The target was a winged helix-turn-helix DNA-binding domain protein from unclassified Queuovirinae.

Target sequence: MPKKIKRLRTLLKNRKNHGKDTICYHLLTKWADMEGFEDWKAMVNDMTAEGWLAPMPSNDQIRFRITL

Starting nanobody, numbered sequentially along the chain: QVQLVESGGGLVQAGDSLRLSCAASGRTLNLPGYAWFRQAPGKEREFVAAIDLFDGTTYYADSVRGRFTISKDNAKNTVNLRMNSLKSEDTAIYYCAAVWFASSTTARRAGSYLYWGQGTQVTVSS

Predicted starting complex, target first:
């Protein structure tokens, strides 16, 4: 795992600690851009595989439950 | 329980067309990344095509480009692979796979996919 992905894990944990246990793709893409990830889709796939995010039903937006 | 079920395989002649369908149920219904892979006897599973339903991006192996088309059928909620101008080298078991996103860096790799169907046999006789 790159050092950048570990920083994103910290951002997810901080978000959950502030009472927000879900996140939409818009915020994830913003974080990816801020951290210099070129392929935000690959980033989200990795986070899901690590068990940091889990799917949620959403017809209008892709949302994830933070499962840290 | 994640379920991906392929259908539409069969025995055809070279030059024929087939349409494969992949039906998703349960948790896979919300996944936008889908792909088809195939495996011939004694060979490794190889990438065929992928689609990211999030933005409509498609990816194809060079060996099928121009002959195969991956698409979504919204009425039936299936991801389809239309295969035209079939050749004997297209003979394989075809597998549907799903992931959160089919990305430019990961779409062609089987290891990127979280959920897999059981496969459907396509046999092309000369």
């Amino acid at each position: 795992m790159p050092k950048k992905i570990k920083r994103l894990r910290t951002l997810l944990k901080n978000r959950k600690n502030h009472g927000k246990d879900t996140i939409c793709y818009h915020l994830l893409t913003k974080w990816a851009d801020m951290e210099g990830f070129e392929d935000w889709k690959a980033m989200v796939n990795d986070m899901t595989a690590e068990g940091w995010l889990a799917p949620m039903p959403s017809n209008d937006q892709i949302r994830f439950r933070i499962t840290l | 329980q994640v379920q991906l079920v392929e259908s539409g395989g069969g025995l055809v002649q070279a030059g024929d067309s087939l349409r494969l369908s992949c039906a998703a149920s349960g948790r896979t219904l919300n996944l936008p990344g889908y792909a088809w892979f195939r495996q011939a006897p004694g060979k490794e599973r190889e990438f065929v095509a992928a689609i990211d339903l999030f933005d409509g991006t498609t990816y194809y192996a060079d060996s099928v480009r121009g002959r195969f088309t991956i698409s979504k059928d919204n009425a039936k909620n299936t991801v389809n692979l239309r295969m035209n101008s079939l050749k004997s080298e297209d003979t394989a078991i075809y597998y549907c796979a799903a992931v959160w996103f089919a990305s430019s860096t990961t779409a062609r790799r089987a290891g990127s996919y979280l959920y897999w169907g059981q496969g459907t046999q396509v046999t092309v006789s000369s």

All structures, and all judgments of whether a mutation raised, lowered or preserved binding, were computed rather than measured.

The first variant introduced p.Phe54Val and p.Phe101Trp into the nanobody. Phe54, in CDR2, had rested against the target's Tyr25, Trp40 and Ile62. Phe101, in CDR3, had contacted target Trp40, Lys41, Val44 and Ile62, with a backbone hydrogen bond to Asn45. The predicted effect on binding, judged against the parent sequence (the best design at that point), was a reduction. Neither new residue could be placed reliably. Shrinking one side chain while enlarging the other may have spoiled their fit on a shared hydrophobic patch.

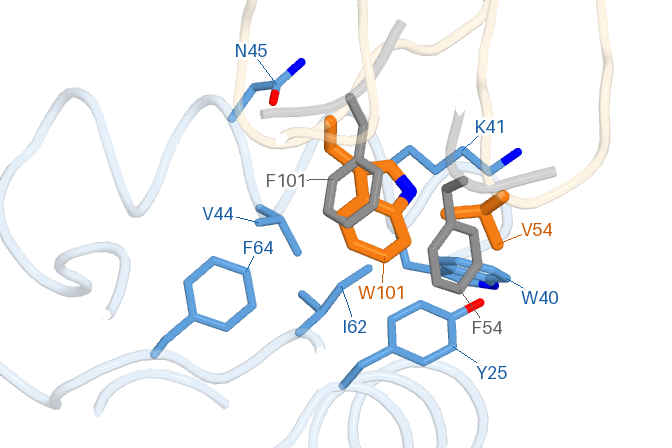
Close-up of p.Phe54Val and p.Phe101Trp near target Tyr25, Trp40, Val44 and Ile62, with old side chains gray, new ones orange and target residues blue. Only one of the repeated predictions is pictured each time, with dashes for its possible hydrogen bonds; the text goes by what most predictions agree on, which may be fewer bonds.

Next came p.Ser103Arg and p.Leu114Ile, both in CDR3. Ser103 had hydrogen-bonded to target Asp39 and leaned on Lys41, while Leu114 had no consistent contact. In the model, this variant performed worse than the parent sequence. Its binding geometry was uncertain. A long, positive arginine may have been a poor replacement for a small hydroxyl beside target Lys41, although the mutations were not separated.

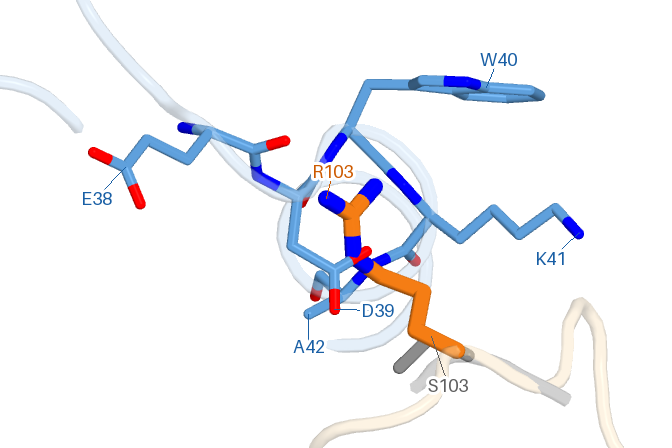
The p.Ser103Arg mutation, overlaid on the parent's pose, near target Asp39, Trp40 and Lys41.

The mutations p.Asp52Gly and p.Phe54His altered CDR2, where Asp52 had formed a salt bridge with target Lys41 and Phe54 had met target Tyr25, Trp40 and Ile62. With this pair, the binder was predicted to bind less avidly. No dependable pose emerged. Glycine removed a negative charge and histidine offered a more polar ring, and either could have contributed.

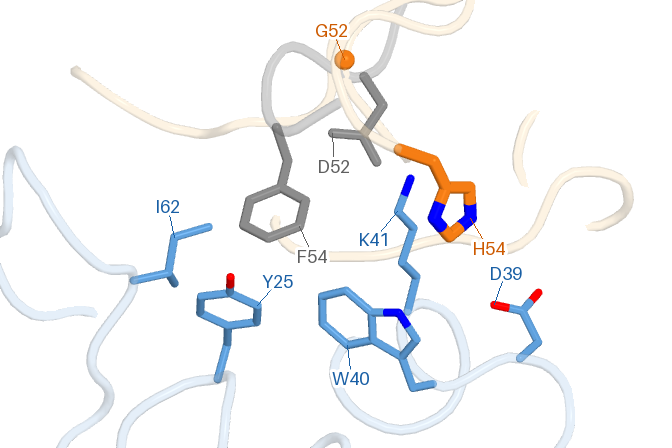
The p.Asp52Gly and p.Phe54His mutations, overlaid on the parent's pose, near target Tyr25, Trp40, Lys41 and Ile62.

Another variant paired p.Asn30Asp with p.Phe101Trp. Asn30, in CDR1, had only grazed target Pro57, whereas Phe101 had sat against the target helix bearing Trp40, Lys41 and Val44. The model suggested that the pair hindered recognition of the target. The new contacts were unresolved. Tryptophan at 101 had now appeared in two poorer variants, hinting that it was too bulky, though neither tested it alone.

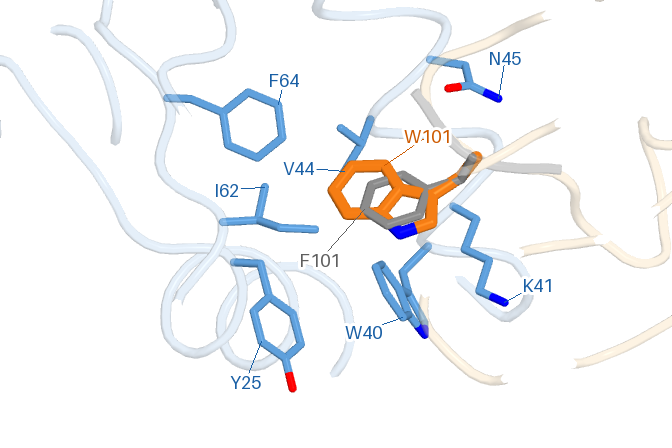
The p.Phe101Trp mutation beside target Trp40, Lys41, Val44, Asn45 and Ile62.

The p.Phe54Ala mutation was combined with p.Ser104Thr. Phe54 had covered target Tyr25, Trp40 and Ile62, and Ser104 in CDR3 had brushed target Asp39. The computed effect on binding, relative to the parent sequence, was a reduction. The model gave no trustworthy placement. Losing most of the hydrophobic side chain at 54 seemed the likelier cause, but a cost from threonine could not be excluded.

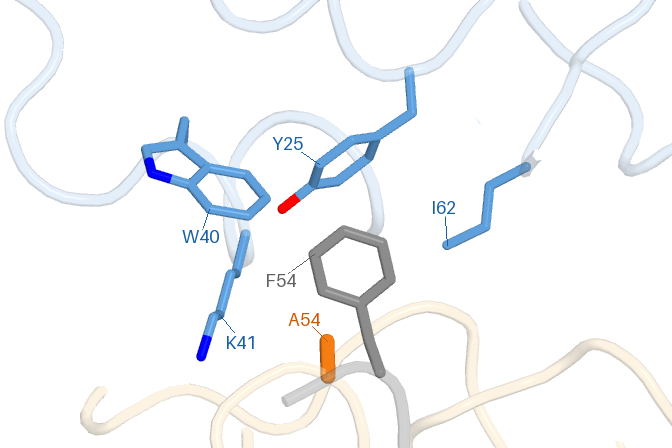
The p.Phe54Ala mutation beside target Tyr25, Trp40, Lys41 and Ile62.

The single mutation p.Leu29Phe changed a CDR1 residue with no stable target contact. This variant was predicted to perform on par with the parent sequence and was not kept. Phe29 also made no lasting contact, so in this pose the larger side chain apparently had nothing to rest on.

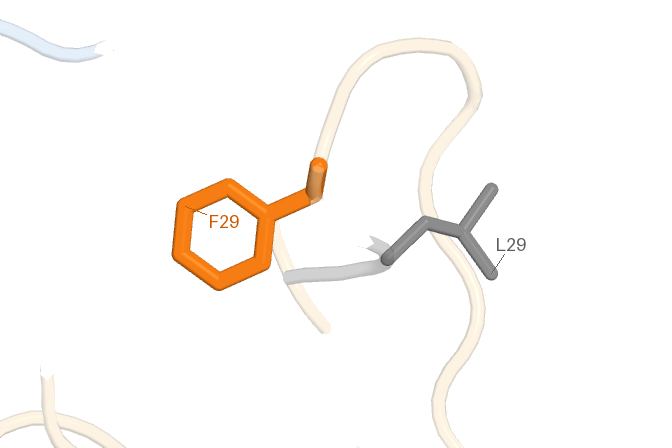
The p.Leu29Phe mutation, with no target residue near enough to be drawn.

Then p.Phe54Leu alone replaced the ring that had lain against target Tyr25, Trp40 and Ile62. With it, the binder was expected to bind less avidly than the parent sequence. Leu54 could not be positioned with confidence. Leucine is hydrophobic but smaller, so this interface may have depended on the ring's broader coverage.

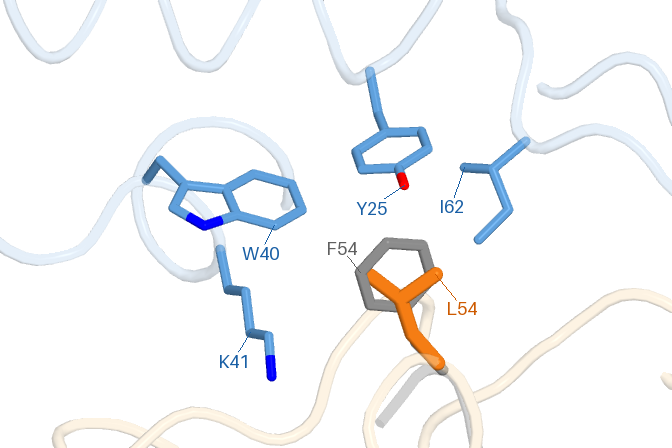
The p.Phe54Leu mutation beside target Tyr25, Trp40, Lys41 and Ile62.

Two CDR3 neighbors changed in p.Trp100Ile and p.Phe101Val. Trp100 had contacted target Thr48, Pro55 and Phe64, and Phe101 had contacted target Trp40, Lys41, Val44 and Ile62. The model indicated that these mutations hindered recognition. It settled on no clear pose. The smaller, beta-branched side chains probably could not span the surface that the two aromatics had covered.

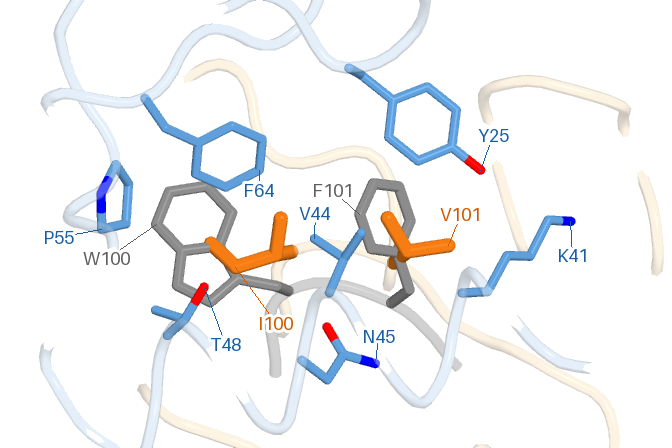
The p.Trp100Ile and p.Phe101Val mutations near target Lys41, Val44, Thr48, Pro55 and Phe64.

The mutations p.Asp52Tyr and p.Asp55Phe replaced the two CDR2 aspartates that had formed salt bridges with target Lys41. Their predicted effect on binding was a reduction from the parent sequence. Where the rings would sit was unclear. Neither could balance the lysine's positive charge, which plausibly explained the decline.

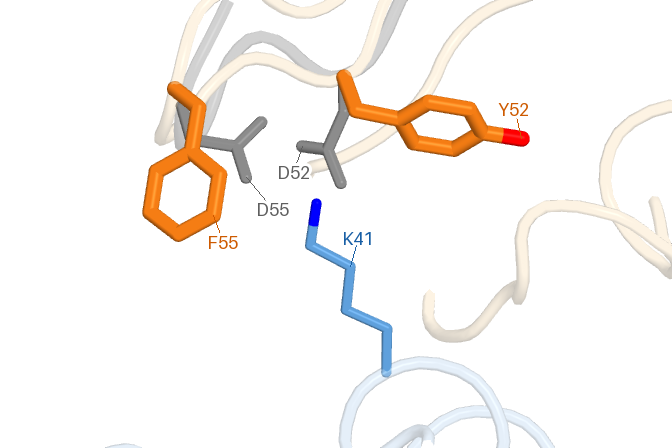
The p.Asp52Tyr and p.Asp55Phe mutations, overlaid on the parent's pose, beside target Lys41.

In p.Asn30Ser, the original residue had made only glancing contact with target Pro57. The variant performed on par with the parent sequence in the model and was not adopted. Ser30 had no persistent contact, suggesting that the light touch had contributed little.

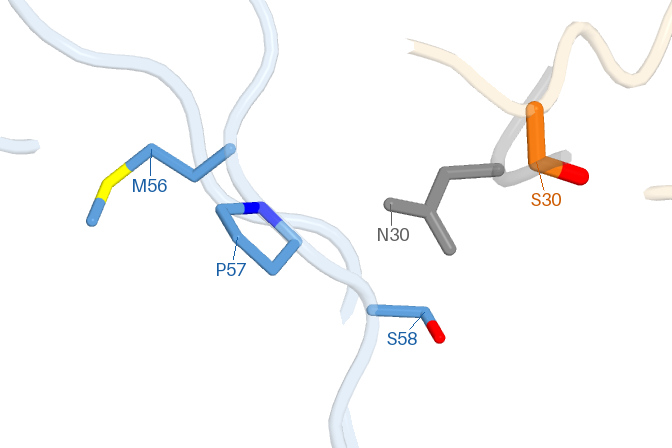
The p.Asn30Ser mutation near target Met56, Pro57 and Ser58.

The p.Phe54Tyr mutation added a hydroxyl to the ring facing target Tyr25, Trp40 and Ile62. With tyrosine, the binder was predicted to bind less avidly. Its contacts could not be assigned. The hydroxyl may have crowded the patch or been costly to bury. The starting nanobody was still the parent sequence.

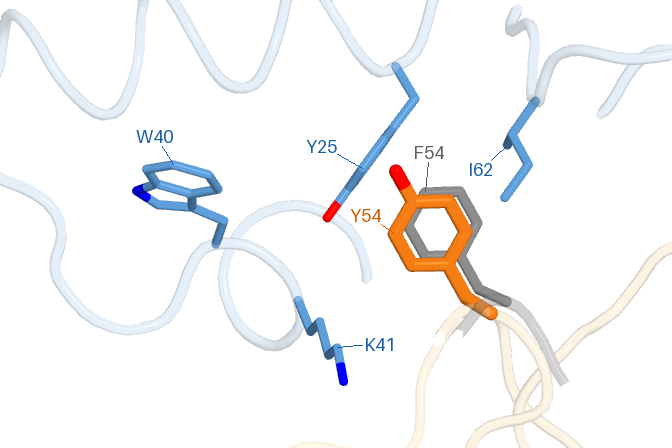
The p.Phe54Tyr mutation beside target Tyr25, Trp40, Lys41 and Ile62.

In CDR1, p.Pro32Tyr replaced a proline that had scarcely reached target Ile62. The model suggested that this enhanced recognition, and the variant became the parent sequence. Tyr32 lay against target Ile62, while the binder's Trp100 lost contact with target Phe64. The ring probably buried more of the hydrophobic isoleucine, and removing proline may also have let the loop settle differently.

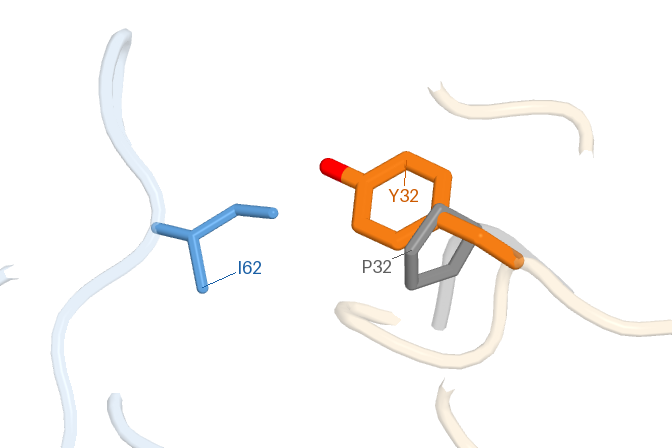
The p.Pro32Tyr mutation beside target Ile62.

On this new parent, p.Phe101Gly removed the side chain that had engaged target Trp40, Lys41, Val44 and Ile62. The computed effect on binding was a reduction. No reliable pose was obtained. Glycine could in principle keep the backbone hydrogen bond to target Asn45, so the decline pointed to lost ring packing, perhaps compounded by a floppier loop.

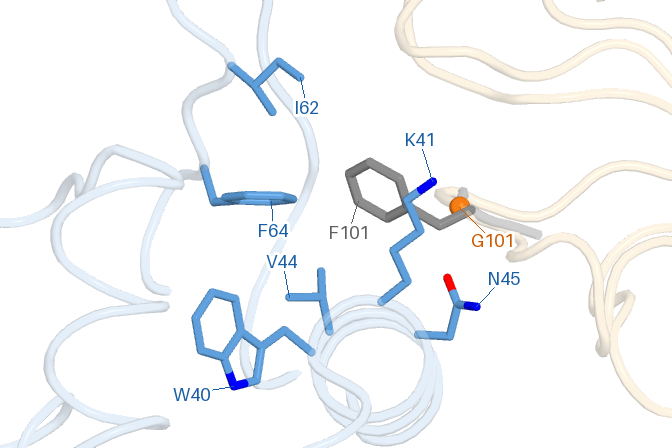
The p.Phe101Gly mutation near target Trp40, Lys41, Val44, Asn45 and Ile62.

The p.Asn30Gly mutation replaced a CDR1 residue that, in the Tyr32 parent, had hydrogen-bonded to the backbone of target Met56. The variant was predicted to perform on par with the parent sequence and was not carried forward. Gly30 made no sustained contact, and the binder's Phe101 no longer rested on target Ile62. These losses did not explain the neutral result, unless both contacts had been worth little.

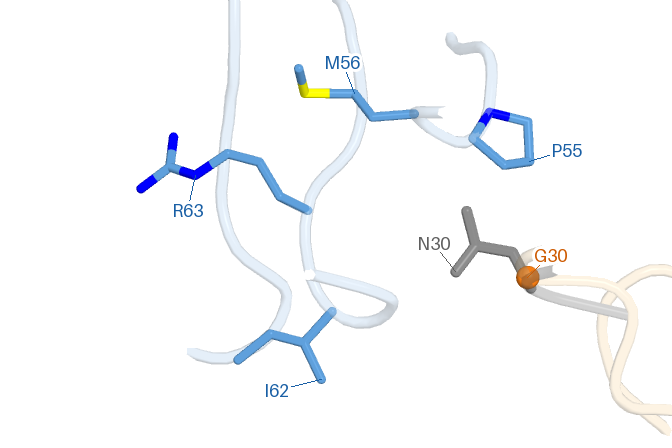
The p.Asn30Gly mutation near target Pro55, Met56, Ile62 and Arg63.

The next variant carried p.Phe101Glu and p.Ser104Arg. Phe101 had occupied the hydrophobic surface around target Trp40 and Val44, and Ser104 had lightly touched target Asp39. With these mutations, the binder was predicted to bind far less avidly than the parent sequence. The new side chains had no well-defined placement. Putting a carboxylate on a nonpolar surface likely added a desolvation cost to the loss of the ring, though the arginine may have contributed too.

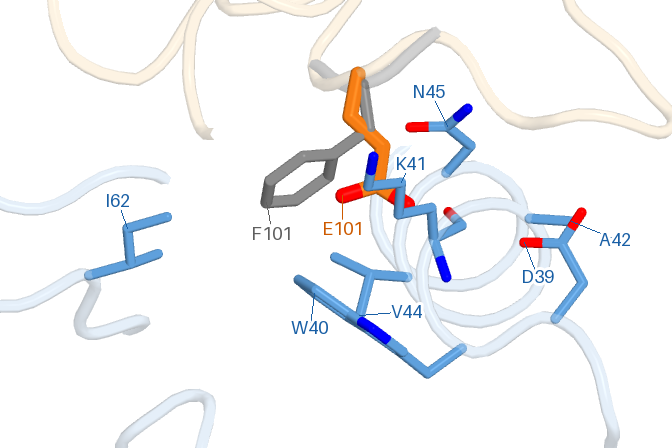
The p.Phe101Glu mutation, overlaid on the parent's pose, near target Asp39, Trp40, Lys41, Val44 and Ile62.

The p.Phe54Leu mutation was then paired with p.Leu114Arg. Phe54 had still lain against target Tyr25, Trp40 and Ile62, and Leu114 in CDR3 had made no regular contact. The model suggested that the pair enhanced recognition, and both mutations entered the parent sequence. Leu54 kept contact with target Trp40 and Ile62 but not Tyr25, and Arg114 found no stable partner. Elsewhere, the binder's Asn30 gained contact with target Pro55, and its Trp100 with target Asn45 and Ala49, suggesting a small shift in how the nanobody sat. Since leucine alone had been unfavorable in the starting nanobody, it may have needed Tyr32 to share the covering of target Ile62, or the gain may have come indirectly from Arg114. Neither mutation could be credited separately.

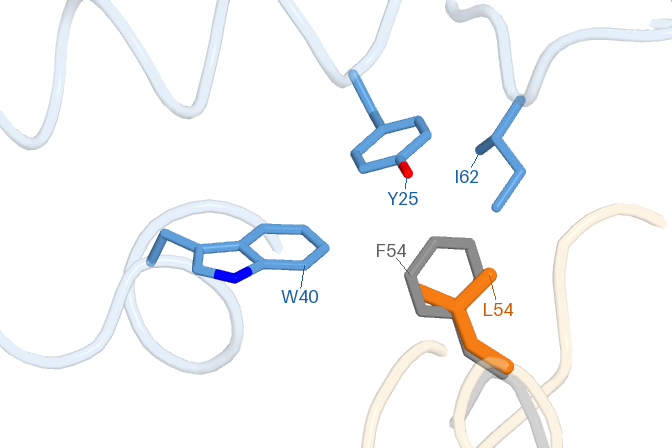
The p.Phe54Leu mutation beside target Tyr25, Trp40 and Ile62.

Two CDR1 residues changed in p.Leu29Phe and p.Tyr34Phe. In this parent, Leu29 had rested on target Pro57, while Tyr34 had no consistent contact. The predicted effect on binding was an improvement, and the variant became the parent sequence. Phe29 spread across target Pro55, Met56 and Pro57, whereas Phe34 stayed out of steady contact. The binder's Asn30 gained contact with target Phe64, while its Phe101 lost target Ile62, and its Thr105 stopped packing against target Asp39 but kept a hydrogen bond to it. Phenylalanine at 29 had been neutral when it was out of reach of the target, so it probably helped here because the target loop now lay close enough for a broad ring to cover. An indirect contribution from Phe34 could not be excluded.

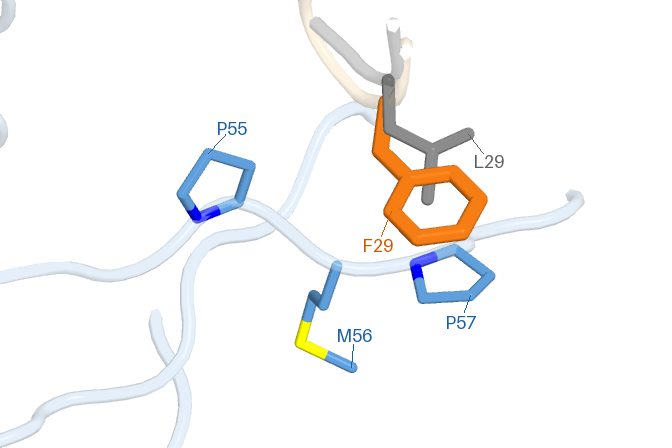
The p.Leu29Phe mutation beside target Pro55, Met56 and Pro57.

This variant was the best overall, carrying p.Leu29Phe, p.Pro32Tyr, p.Tyr34Phe, p.Phe54Leu and p.Leu114Arg. It was predicted to bind far better than the starting nanobody, and its interface was modelled with moderate confidence.

Final nanobody: QVQLVESGGGLVQAGDSLRLSCAASGRTFNLYGFAWFRQAPGKEREFVAAIDLLDGTTYYADSVRGRFTISKDNAKNTVNLRMNSLKSEDTAIYYCAAVWFASSTTARRAGSYRYWGQGTQVTVSS

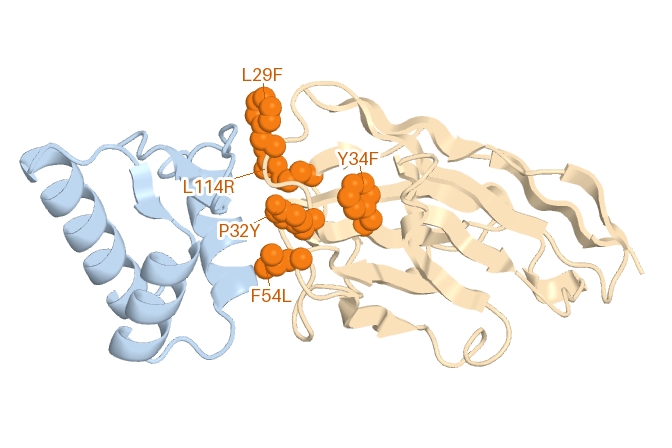
The whole final complex, with the target pale blue, the binder pale orange and the side chains that differ from the start shown as orange spheres.

Taken together, the predictions favored a binder that covered the target's hydrophobic surface with well-fitted nonpolar side chains. In CDR3, that meant Phe101 against target Trp40, Lys41, Val44 and Phe64, and Trp100 against target Asn45, Thr48, Ala49 and Pro55. Binder position 54 called for a sizeable hydrophobic residue on target Trp40 and Ile62, either phenylalanine or, in the company of Tyr32 and Arg114, leucine. Aromatics in CDR1 extended the interface, with Tyr32 on target Ile62 and Phe29 on the target loop from Pro55 to Pro57. The favored polar contacts were the binder's acidic Asp52 and Asp55 paired with target Lys41, and its small hydroxyl residues Ser103 and Thr105 hydrogen-bonded to target Asp39. Binder position 30 was more forgiving, tolerating serine or glycine in the parents where they were tried.

The predictions argued against replacing the binder's Phe101 with anything smaller, bulkier or charged, against small or more polar residues at 54, against removing the aspartates facing target Lys41, and against arginine at 103. Many of these warnings came from paired mutations, so they were less certain than those from single ones, and the results at 29 and 54 showed that the same mutation could fare differently once the rest of the binder had changed.